Q: The target is a bacterial glutaredoxin: MGRDEAIALLKGMKEMYVAKGKKVVQVNLKKDRPGDDELVKLMLGPTGNLRAPTLRKGKTLVVGFNDDLYGEIFG

The starting antibody Fv, numbered sequentially along each chain, is: VH: EVQLVQSGAEVKKPGESLKISCKGSGYNFNEHIMSWVRQMPGKGLEWMGFINPRFSVINYAPSFQGQVTISADKSISTAYLQWSSLKASDTAMYYCARVRLLQGGFTIDSWGQGTLVTVSS VL: DIQMTQSPSSLSASVGDRVTITCRASQSIGTNLAWYQQKPGKAPKLLIYAASSLQSGVPSRFSGSGSGTDFTLTISSLQPEDFATYYCQQRRRRRRTFGQGTKVEIK

The two are predicted to dock like this:
């Protein structure tokens, strides 16, 4: 799942959390939205594929796994 | 300016119920996690659990699971901590504390003034 | 669960002294550690987040270091207003665990 598929996942989303190991990045998609190149750089892993897993909750996209982040959003 | 204003001190008897409140202002209440922290007289800080109002997620520390209820009313930007039957051992200061994502980690960055709960026969 | 152990539990120091407080996690927490100051009768206040980042408005005499399991809070030159109890807190594995606290008193 590459660049075009990753950008398509953002359609209708308010925000995105990206898990990078023990750290979490939050991106606002409605206000001061970053450009597509920056978004893709966050969403795709080193192999150029969408970080796994990727989940939705409402209008929030969660890209990659971080146990602390999952606890805050999913329980 | 972020403010967390807690309800006033309470003096209660064992077996009574109690619900204390924490009103957040100066930020979007629904976008931030609220933790509760207990401090027994002369003792350290104990994390009790949190509520994430945005995602309707509530988590408790194991020793507090089933002992208290954490809740929120998003329409009035208020979090609650509730006991159905107080014990003398519940005598403590109770703080609410806002959690924010700072430099990749979830961190308590603001505290309420505390609510002193005294439970005595 | 991850236990946090602070050392020492209390210390006495003079104004101008360099003070070092340590915090040890039972498992690696990366840099997911914060330091809090609590003065008697007051709510805690954030000093350091992400192990070493100074919170806005906190004097530069406070610094934090460490990663993994061993962390240090340093006060380079103790001031009269620094007499307080200091707590570390970790946030990993869906828990927020405080250390037991370190009370700093004037000698």
């Amino acid at each position: 799942m590459g660049r075009d598929e990753a950008i398509a996942l953002l359609k209708g989303m308010k925000e995105m959390y990206v898990a990078k190991g023990k750290k979490v990045v939050q991106v606002n998609l409605k206000k001061d939205r970053p450009g597509d190149d920056e978004l893709v750089k966050l969403m795709l892993g080193p192999t150029g594929n969408l970080r796994a897993p990727t989940l939705r909750k409402g209008k929030t996209l969660v890209v990659g796994f971080n146990d602390d982040l999952y606890g805050e959003i999913f329980g | 300016e972020v403010q967390l204003v807690q309800s006033g001190a309470e003096v209660k008897k064992p077996g009574e119920s109690l619900k204390i409140s924490c009103k957040g202002s100066g930020y979007n209440f629904n976008e931030h996690i609220m933790s509760w922290v207990r401090q027994m007289p002369g003792k350290g800080l104990e994390w009790m659990g949190f509520i994430n109002p945005r995602f309707s997620v509530i988590n408790y520390a194991p020793s507090f699971q089933g002992q208290v209820t954490i809740s929120a009313d998003k329409s009035i930007s208020t979090a609650y901590l509730q006991w159905s039957s107080l014990k003398a051992s519940d005598t403590a200061m109770y703080y609410c504390a806002r959690v924010r994502l700072l430099q990749g980690g979830f961190t308590i960055d603001s505290w309420g003034q505390g609510t002193l709960v005294t439970v005595s026969s | 669960d991850i236990q946090m152990t602070q050392s020492p539990s209390s210390l006495s120091a003079s104004v101008g002294d360099r003070v070092t407080i340590t915090c040890r996690a039972s498992q690696s927490i990366g840099t997911n550690l914060a330091w809090y100051q609590q003065k008697p009768g007051k709510a805690p206040k954030l000093l350091i987040y992400a192990a070493s980042s100074l919170q806005s408005g906190v004097p530069s005499r406070f610094s934090g270091s460490g990663s993994g399991t061993d962390f240090t809070l340093t006060i380079s030159s103790l001031q009269p207003e620094d007499f307080a109890t200091y707590y570390c807190q970790q946030r990993r594995r869906r828990r927020r665990t405080f250390g037991q606290g370190t009370k700093v008193e004037i000698k």

A: All structures and binding changes here come from a prediction model's assessment of each mutant's interface, not from measurement.

Q: What does VL R92A do?

A: It is predicted to strengthen binding, and this mutant becomes the parent. In CDR-L3, Arg92 lies against target Lys22, putting two positive charges together. Alanine leaves that lysine and only grazes target Asp68, so relief of repulsion is the likely benefit. Among other shifts, VL Arg96 gains a salt bridge to target Asp68.

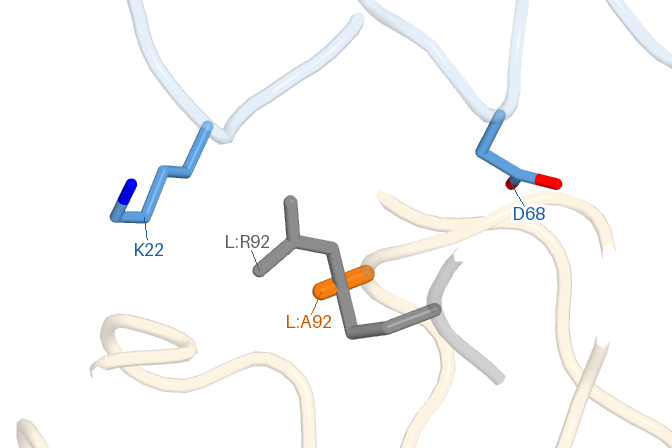
VL R92A, with the old side chain in gray, the new one in orange, and target Lys22 and Asp68 in blue. In every panel, a dashed line is a polar contact in that particular model; the text follows the consensus of the predictions, so the two can differ.

Q: How about VH F106H, in CDR-H3?

A: Predicted affinity is far lower. Phe106 rests on Leu69 and Glu72 of a target helix, whereas the histidine cannot be placed reliably. A smaller, more polar ring may cover that surface poorly, though there are no dependable new contacts to confirm it.

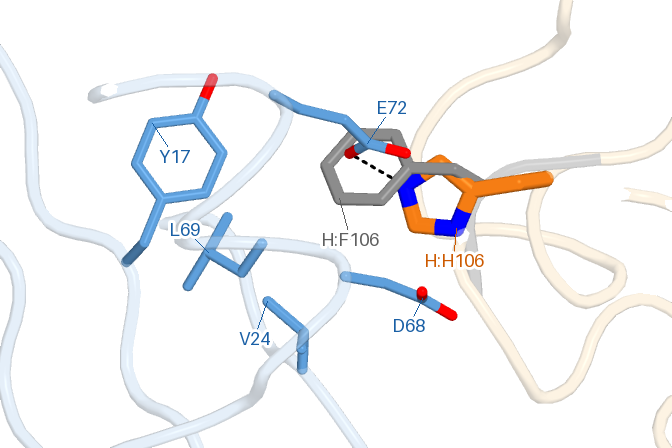
VH F106H with target Tyr17, Val24, Asp68, Leu69 and Glu72.

Q: And VH F50Y, in CDR-H2?

A: That is expected to hurt. Both rings sit against target Glu72, and tyrosine adds a hydrogen bond to its backbone. The bond may not repay the cost of stripping water from the hydroxyl.

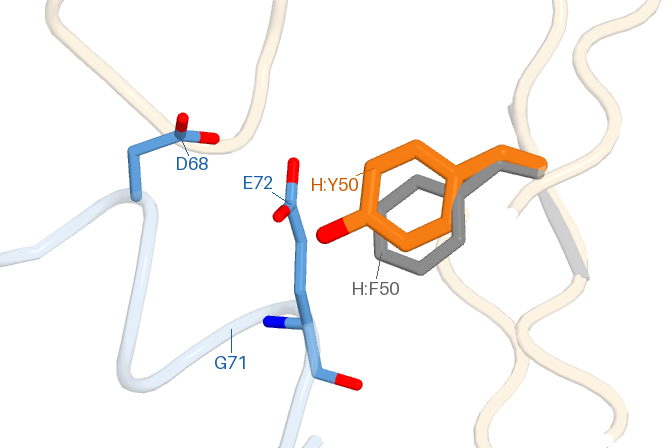
VH F50Y beside target Asp68, Gly71 and Glu72.

Q: What if VL R94H and R96N come together?

A: The pair is inferior by the score. Arg94 forms a salt bridge with target Asp67, and Arg96 with target Asp68 and Glu72. His94 still touches target Gly71, but Asn96 has no stable partner and the salt bridges disappear. Losing positive charge opposite this acidic helix probably matters, although neither mutation is tested alone.

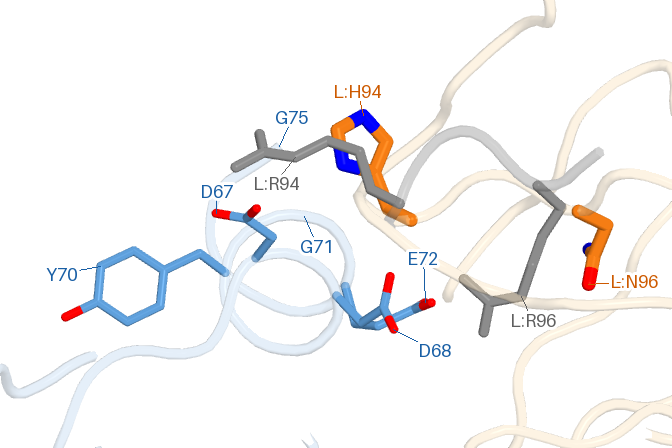
VL R94H and R96N with target Asp67, Asp68, Gly71, Glu72 and Gly75.

Q: What happens with VH R54K?

A: Predicted affinity is higher, and the mutation is carried forward. In CDR-H2, Arg54 pairs with target Glu15 but also sits near the positive target Lys14. Lysine keeps the salt bridge, avoids that close approach and hydrogen bonds to target Tyr17. The same charge seems better placed on the shorter side chain.

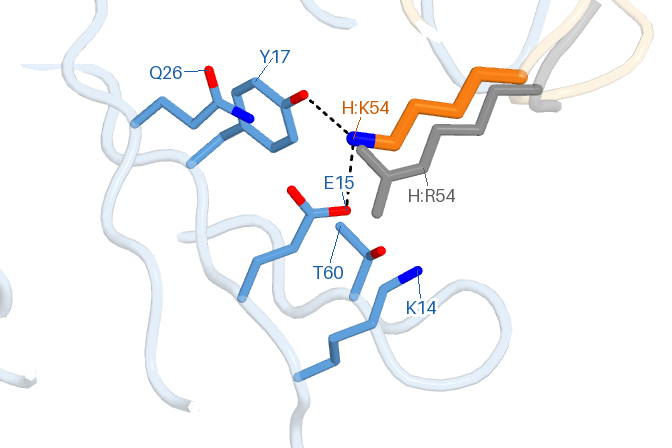
VH R54K near target Lys14, Glu15 and Tyr17.

Q: How do VH I33V and P53L fare together?

A: They are predicted to be helpful, and both join the parent. Ile33 presses on target Glu72, while valine only brushes it, and neither residue at VH position 53 contacts the target steadily. VH Asn52 gains a hydrogen bond to that glutamate as VL Arg96 loses its salt bridge to it. CDR-H2 may settle differently, but the credit cannot be divided.

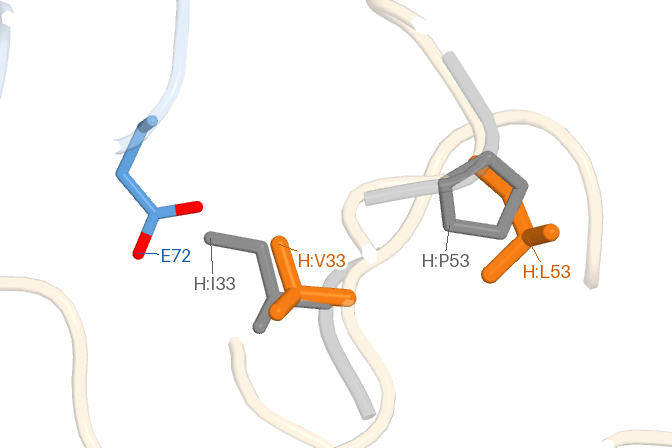
VH I33V and P53L with target Glu72.

Q: What about VL A92G?

A: It is predicted to weaken binding, so alanine stays. Either residue only skims target Asp68, but with glycine, VL Arg96 loses its salt bridge to that aspartate and VL Arg94 loses a hydrogen bond to the backbone of target Asp67. Glycine may loosen the loop that presents these arginines.

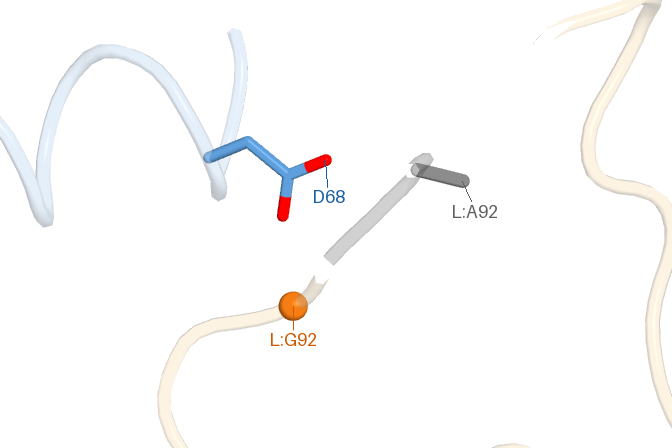
VL A92G near target Asp68, with the old binder overlaid on the new pose.

Q: And VH F55L?

A: This is expected to hurt badly. Phe55 in CDR-H2 nestles against target Tyr17, Thr60 and Ile73, and its backbone hydrogen bonds to target Lys57. Leucine retains only Ile73 of those partners. Hydrophobicity alone seems insufficient without the breadth of the ring.

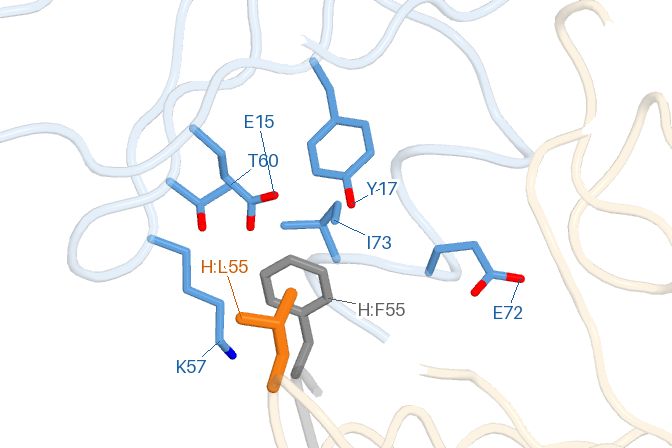
VH F55L among target Tyr17, Lys57, Thr60 and Ile73.

Q: What does VL I29Y do in CDR-L1?

A: It is predicted to be harmless but no improvement, and the parent stands. Isoleucine and tyrosine both hardly reach target Lys22. Some CDR-L3 contacts with the target helix rearrange, with no apparent net effect.

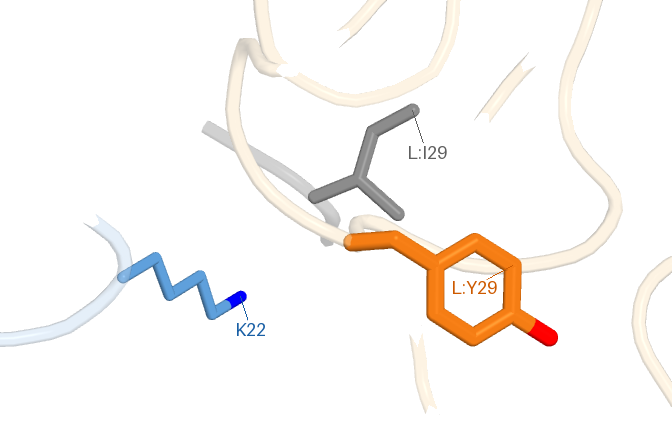
VL I29Y beside target Lys22.

Q: Suppose VH V33I and VL A92R restore two starting residues?

A: That mutant is far inferior by the score. VH Ile33 again leans on target Glu72, and VL Arg92 returns to the like charge of target Lys22, while VL Arg96 trades target Asp68 for Glu72. This fits the repulsion inferred earlier, though the isoleucine may contribute too.

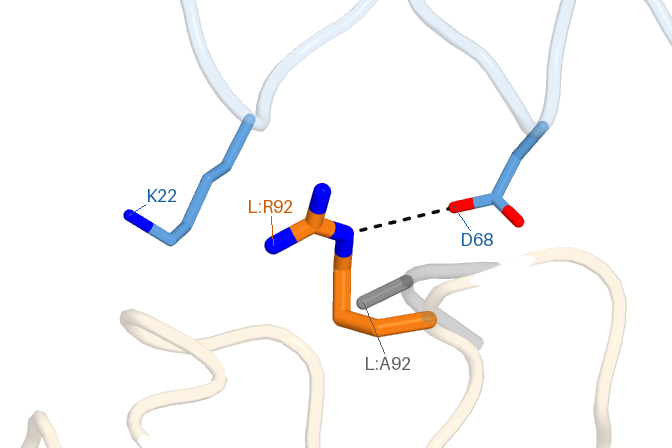
VL A92R with target Lys22 and Asp68.

Q: How about VL T31Q with VL R93T?

A: Predicted affinity is about the same, so neither is kept. Gln31 hydrogen bonds to target Lys23, which threonine only grazes. Thr93 gives up most of the arginine's packing against target Asp67. The effects may cancel, or both may be small.

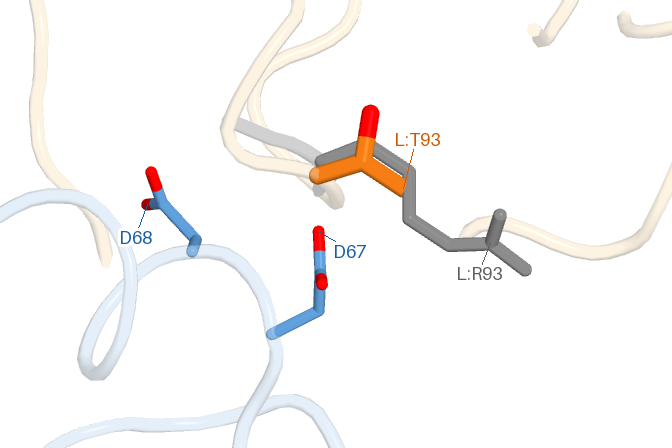
VL R93T near target Asp67 and Asp68.

Q: What comes of VH G104N?

A: It is predicted to be very harmful. Gly104 in CDR-H3 makes a main-chain hydrogen bond with the backbone of Val24, on a target strand. Asparagine keeps that bond and adds contact with target Lys23, so the contacts do not explain the loss. The loop may need a backbone shape that glycine adopts more easily.

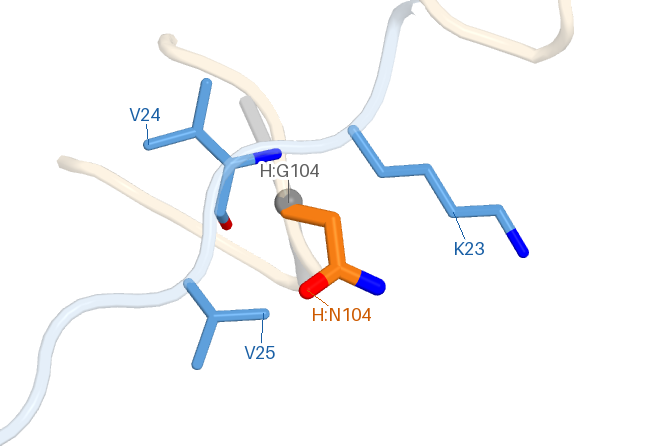
VH G104N alongside target Lys23, Val24 and Val25.

Q: And VH V57R?

A: Binding is predicted to weaken greatly. Val57 in CDR-H2 lies across the target's final residues, Glu72 to Gly75. Arginine keeps most of that contact but brings its charge close to target Lys57, which suggests repulsion again.

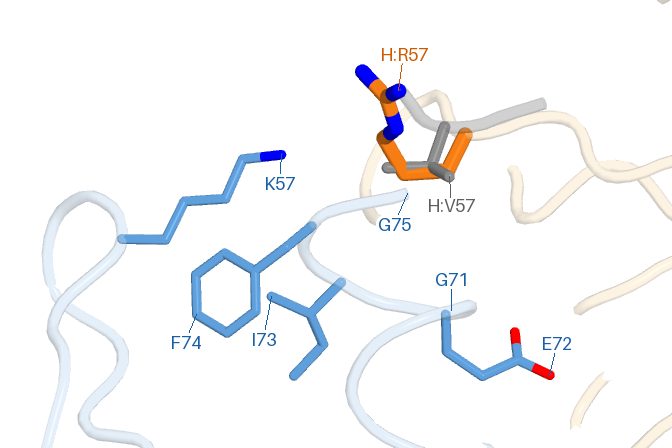
VH V57R with target Lys57 and Gly71 through Gly75.

Q: What about VH F55V together with VH V57G?

A: Predicted affinity is much lower. In the parent, these positions cover target Tyr17, Thr60 and Glu72 to Gly75, but neither replacement has a trustworthy modelled position. Losing the ring is a plausible cause, given VH F55L, though glycine's share is unknown.

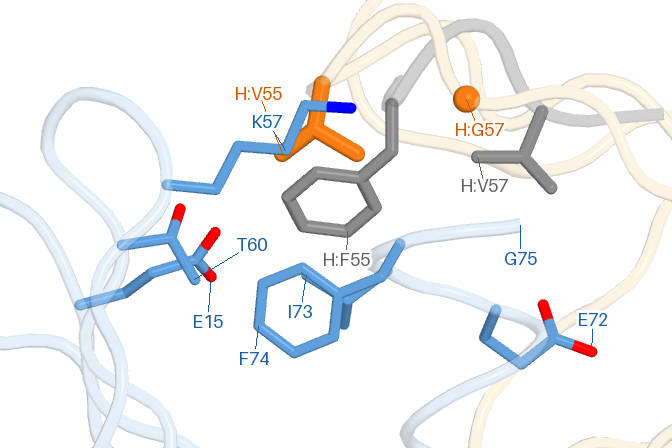
VH F55V and V57G with target Lys57, Thr60 and Glu72 through Gly75.

Q: How does VL N32H with VL R93H turn out?

A: The combination is expected to hurt. His32 preserves the asparagine's hydrogen bond to the backbone of target Lys22 and adds packing on target Lys22 and Lys23. His93 hydrogen bonds to target Asp67, where arginine simply rests against it. VH Leu101 loses touch with target Gln26, but the contacts offer no clear explanation.

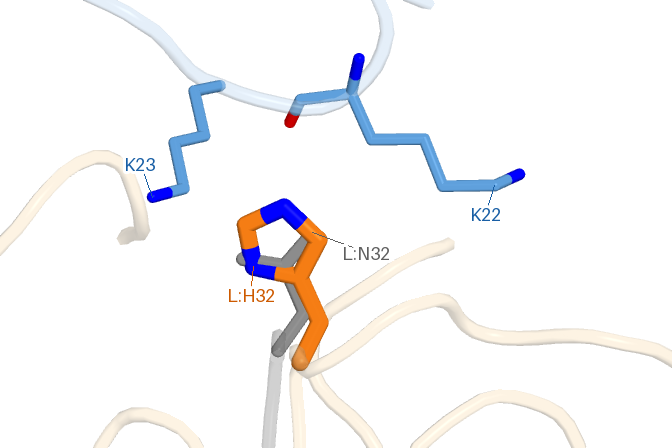
VL N32H beside target Lys22 and Lys23.

Q: And VH F106W with VL G30T?

A: This mutant is inferior by the score. VH Trp106 keeps the phenylalanine's partners, target Leu69 and Glu72, and also reaches target Val24 and Asp68. VL Thr30 settles against target Lys22, which glycine scarcely meets. The extra bulk may strain the fit despite the added contacts, and either mutation could be responsible.

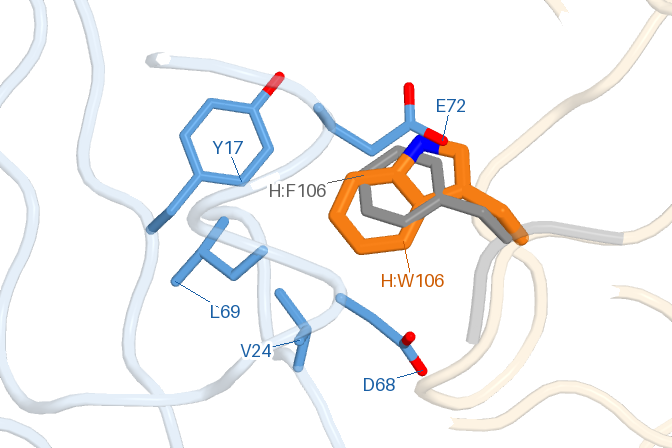
VH F106W among target Tyr17, Val24, Asp68, Leu69 and Glu72.

Q: What do VH V57S and VL S28D do together?

A: They are predicted to strengthen binding, and both enter the parent. VH Ser57 exchanges valine's nonpolar contacts for hydrogen bonds to the backbone of target Gly71 and Glu72, near the helix end, where carbonyls often lack partners. VL Asp28 lies against target Lys22, which serine hardly reaches. Its charge should suit the lysine, although no salt bridge appears. Either mutation, or both, could supply the gain.

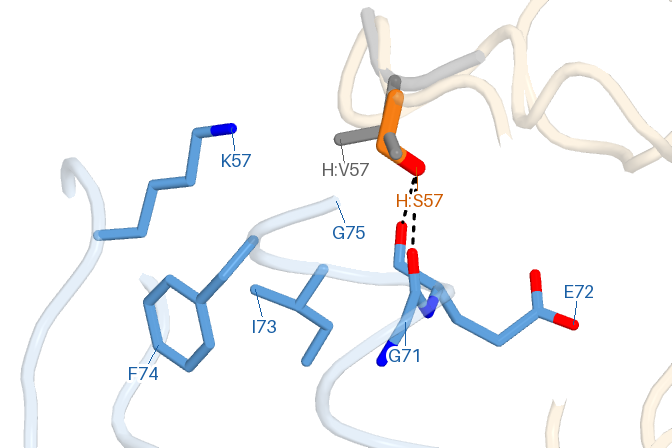
VH V57S with target Lys57 and Gly71 through Gly75.

Q: What about VL T31G?

A: Predicted affinity is essentially unchanged, and threonine stays. Its slight contact with target Lys23 vanishes with glycine, suggesting that this side chain contributes little.

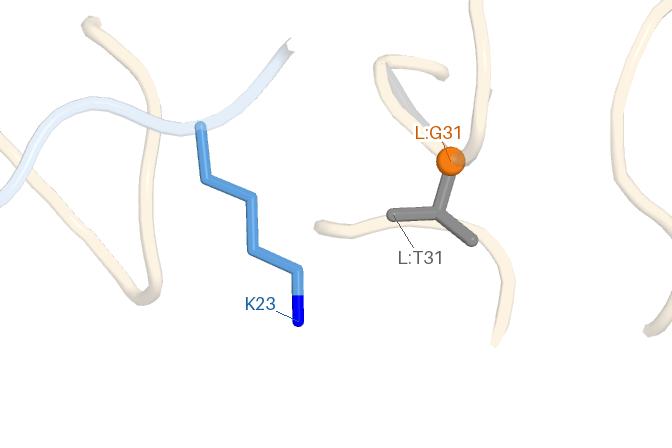
VL T31G near target Lys23.

Q: Which design is best overall?

A: It carries VH I33V, P53L, R54K and V57S with VL S28D and R92A. Its interface is modelled with confidence, and its predicted affinity is far higher than that of the starting design.

Its sequence is: VH: EVQLVQSGAEVKKPGESLKISCKGSGYNFNEHVMSWVRQMPGKGLEWMGFINLKFSSINYAPSFQGQVTISADKSISTAYLQWSSLKASDTAMYYCARVRLLQGGFTIDSWGQGTLVTVSS VL: DIQMTQSPSSLSASVGDRVTITCRASQDIGTNLAWYQQKPGKAPKLLIYAASSLQSGVPSRFSGSGSGTDFTLTISSLQPEDFATYYCQQRARRRRTFGQGTKVEIK

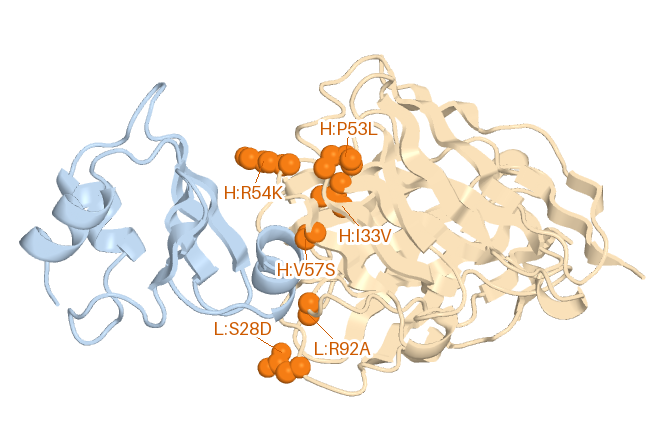
The final complex, with the target in pale blue, the binder in pale orange and side chains that differ from the start as orange spheres.

Q: What does this target want from a binder?

A: The predictions favor phenylalanine at VH positions 50, 55 and 106, gathered around target Glu72, with VH Phe55 also spanning target Tyr17, Thr60 and Ile73. Beside them, the best design uses small polar residues, VH Asn52, Ser57 and Asn59, to hydrogen bond to the helix backbone. At the target strand, VH Gly104 bonds to the backbone of Val24, and VH Leu101 rests against the same residue.

They also favor matching charge locally. VL Arg94 and Arg96 face target Asp67 and Asp68, and VH Lys54 meets target Glu15. Near target Lys22, alanine is preferred at VL position 92. VL Asp28 fits this pattern, but like VH Val33, Leu53 and Ser57, it is supported only as part of a pair.

The predictions argue against arginine next to target Lys22 or Lys57, replacing the three phenylalanines, removing both arginines that pair with the acidic helix, and putting asparagine at VH position 104 or glycine at VL position 92. Extra contacts alone are a poor guide, since several mutants gain them and still have lower predicted affinity.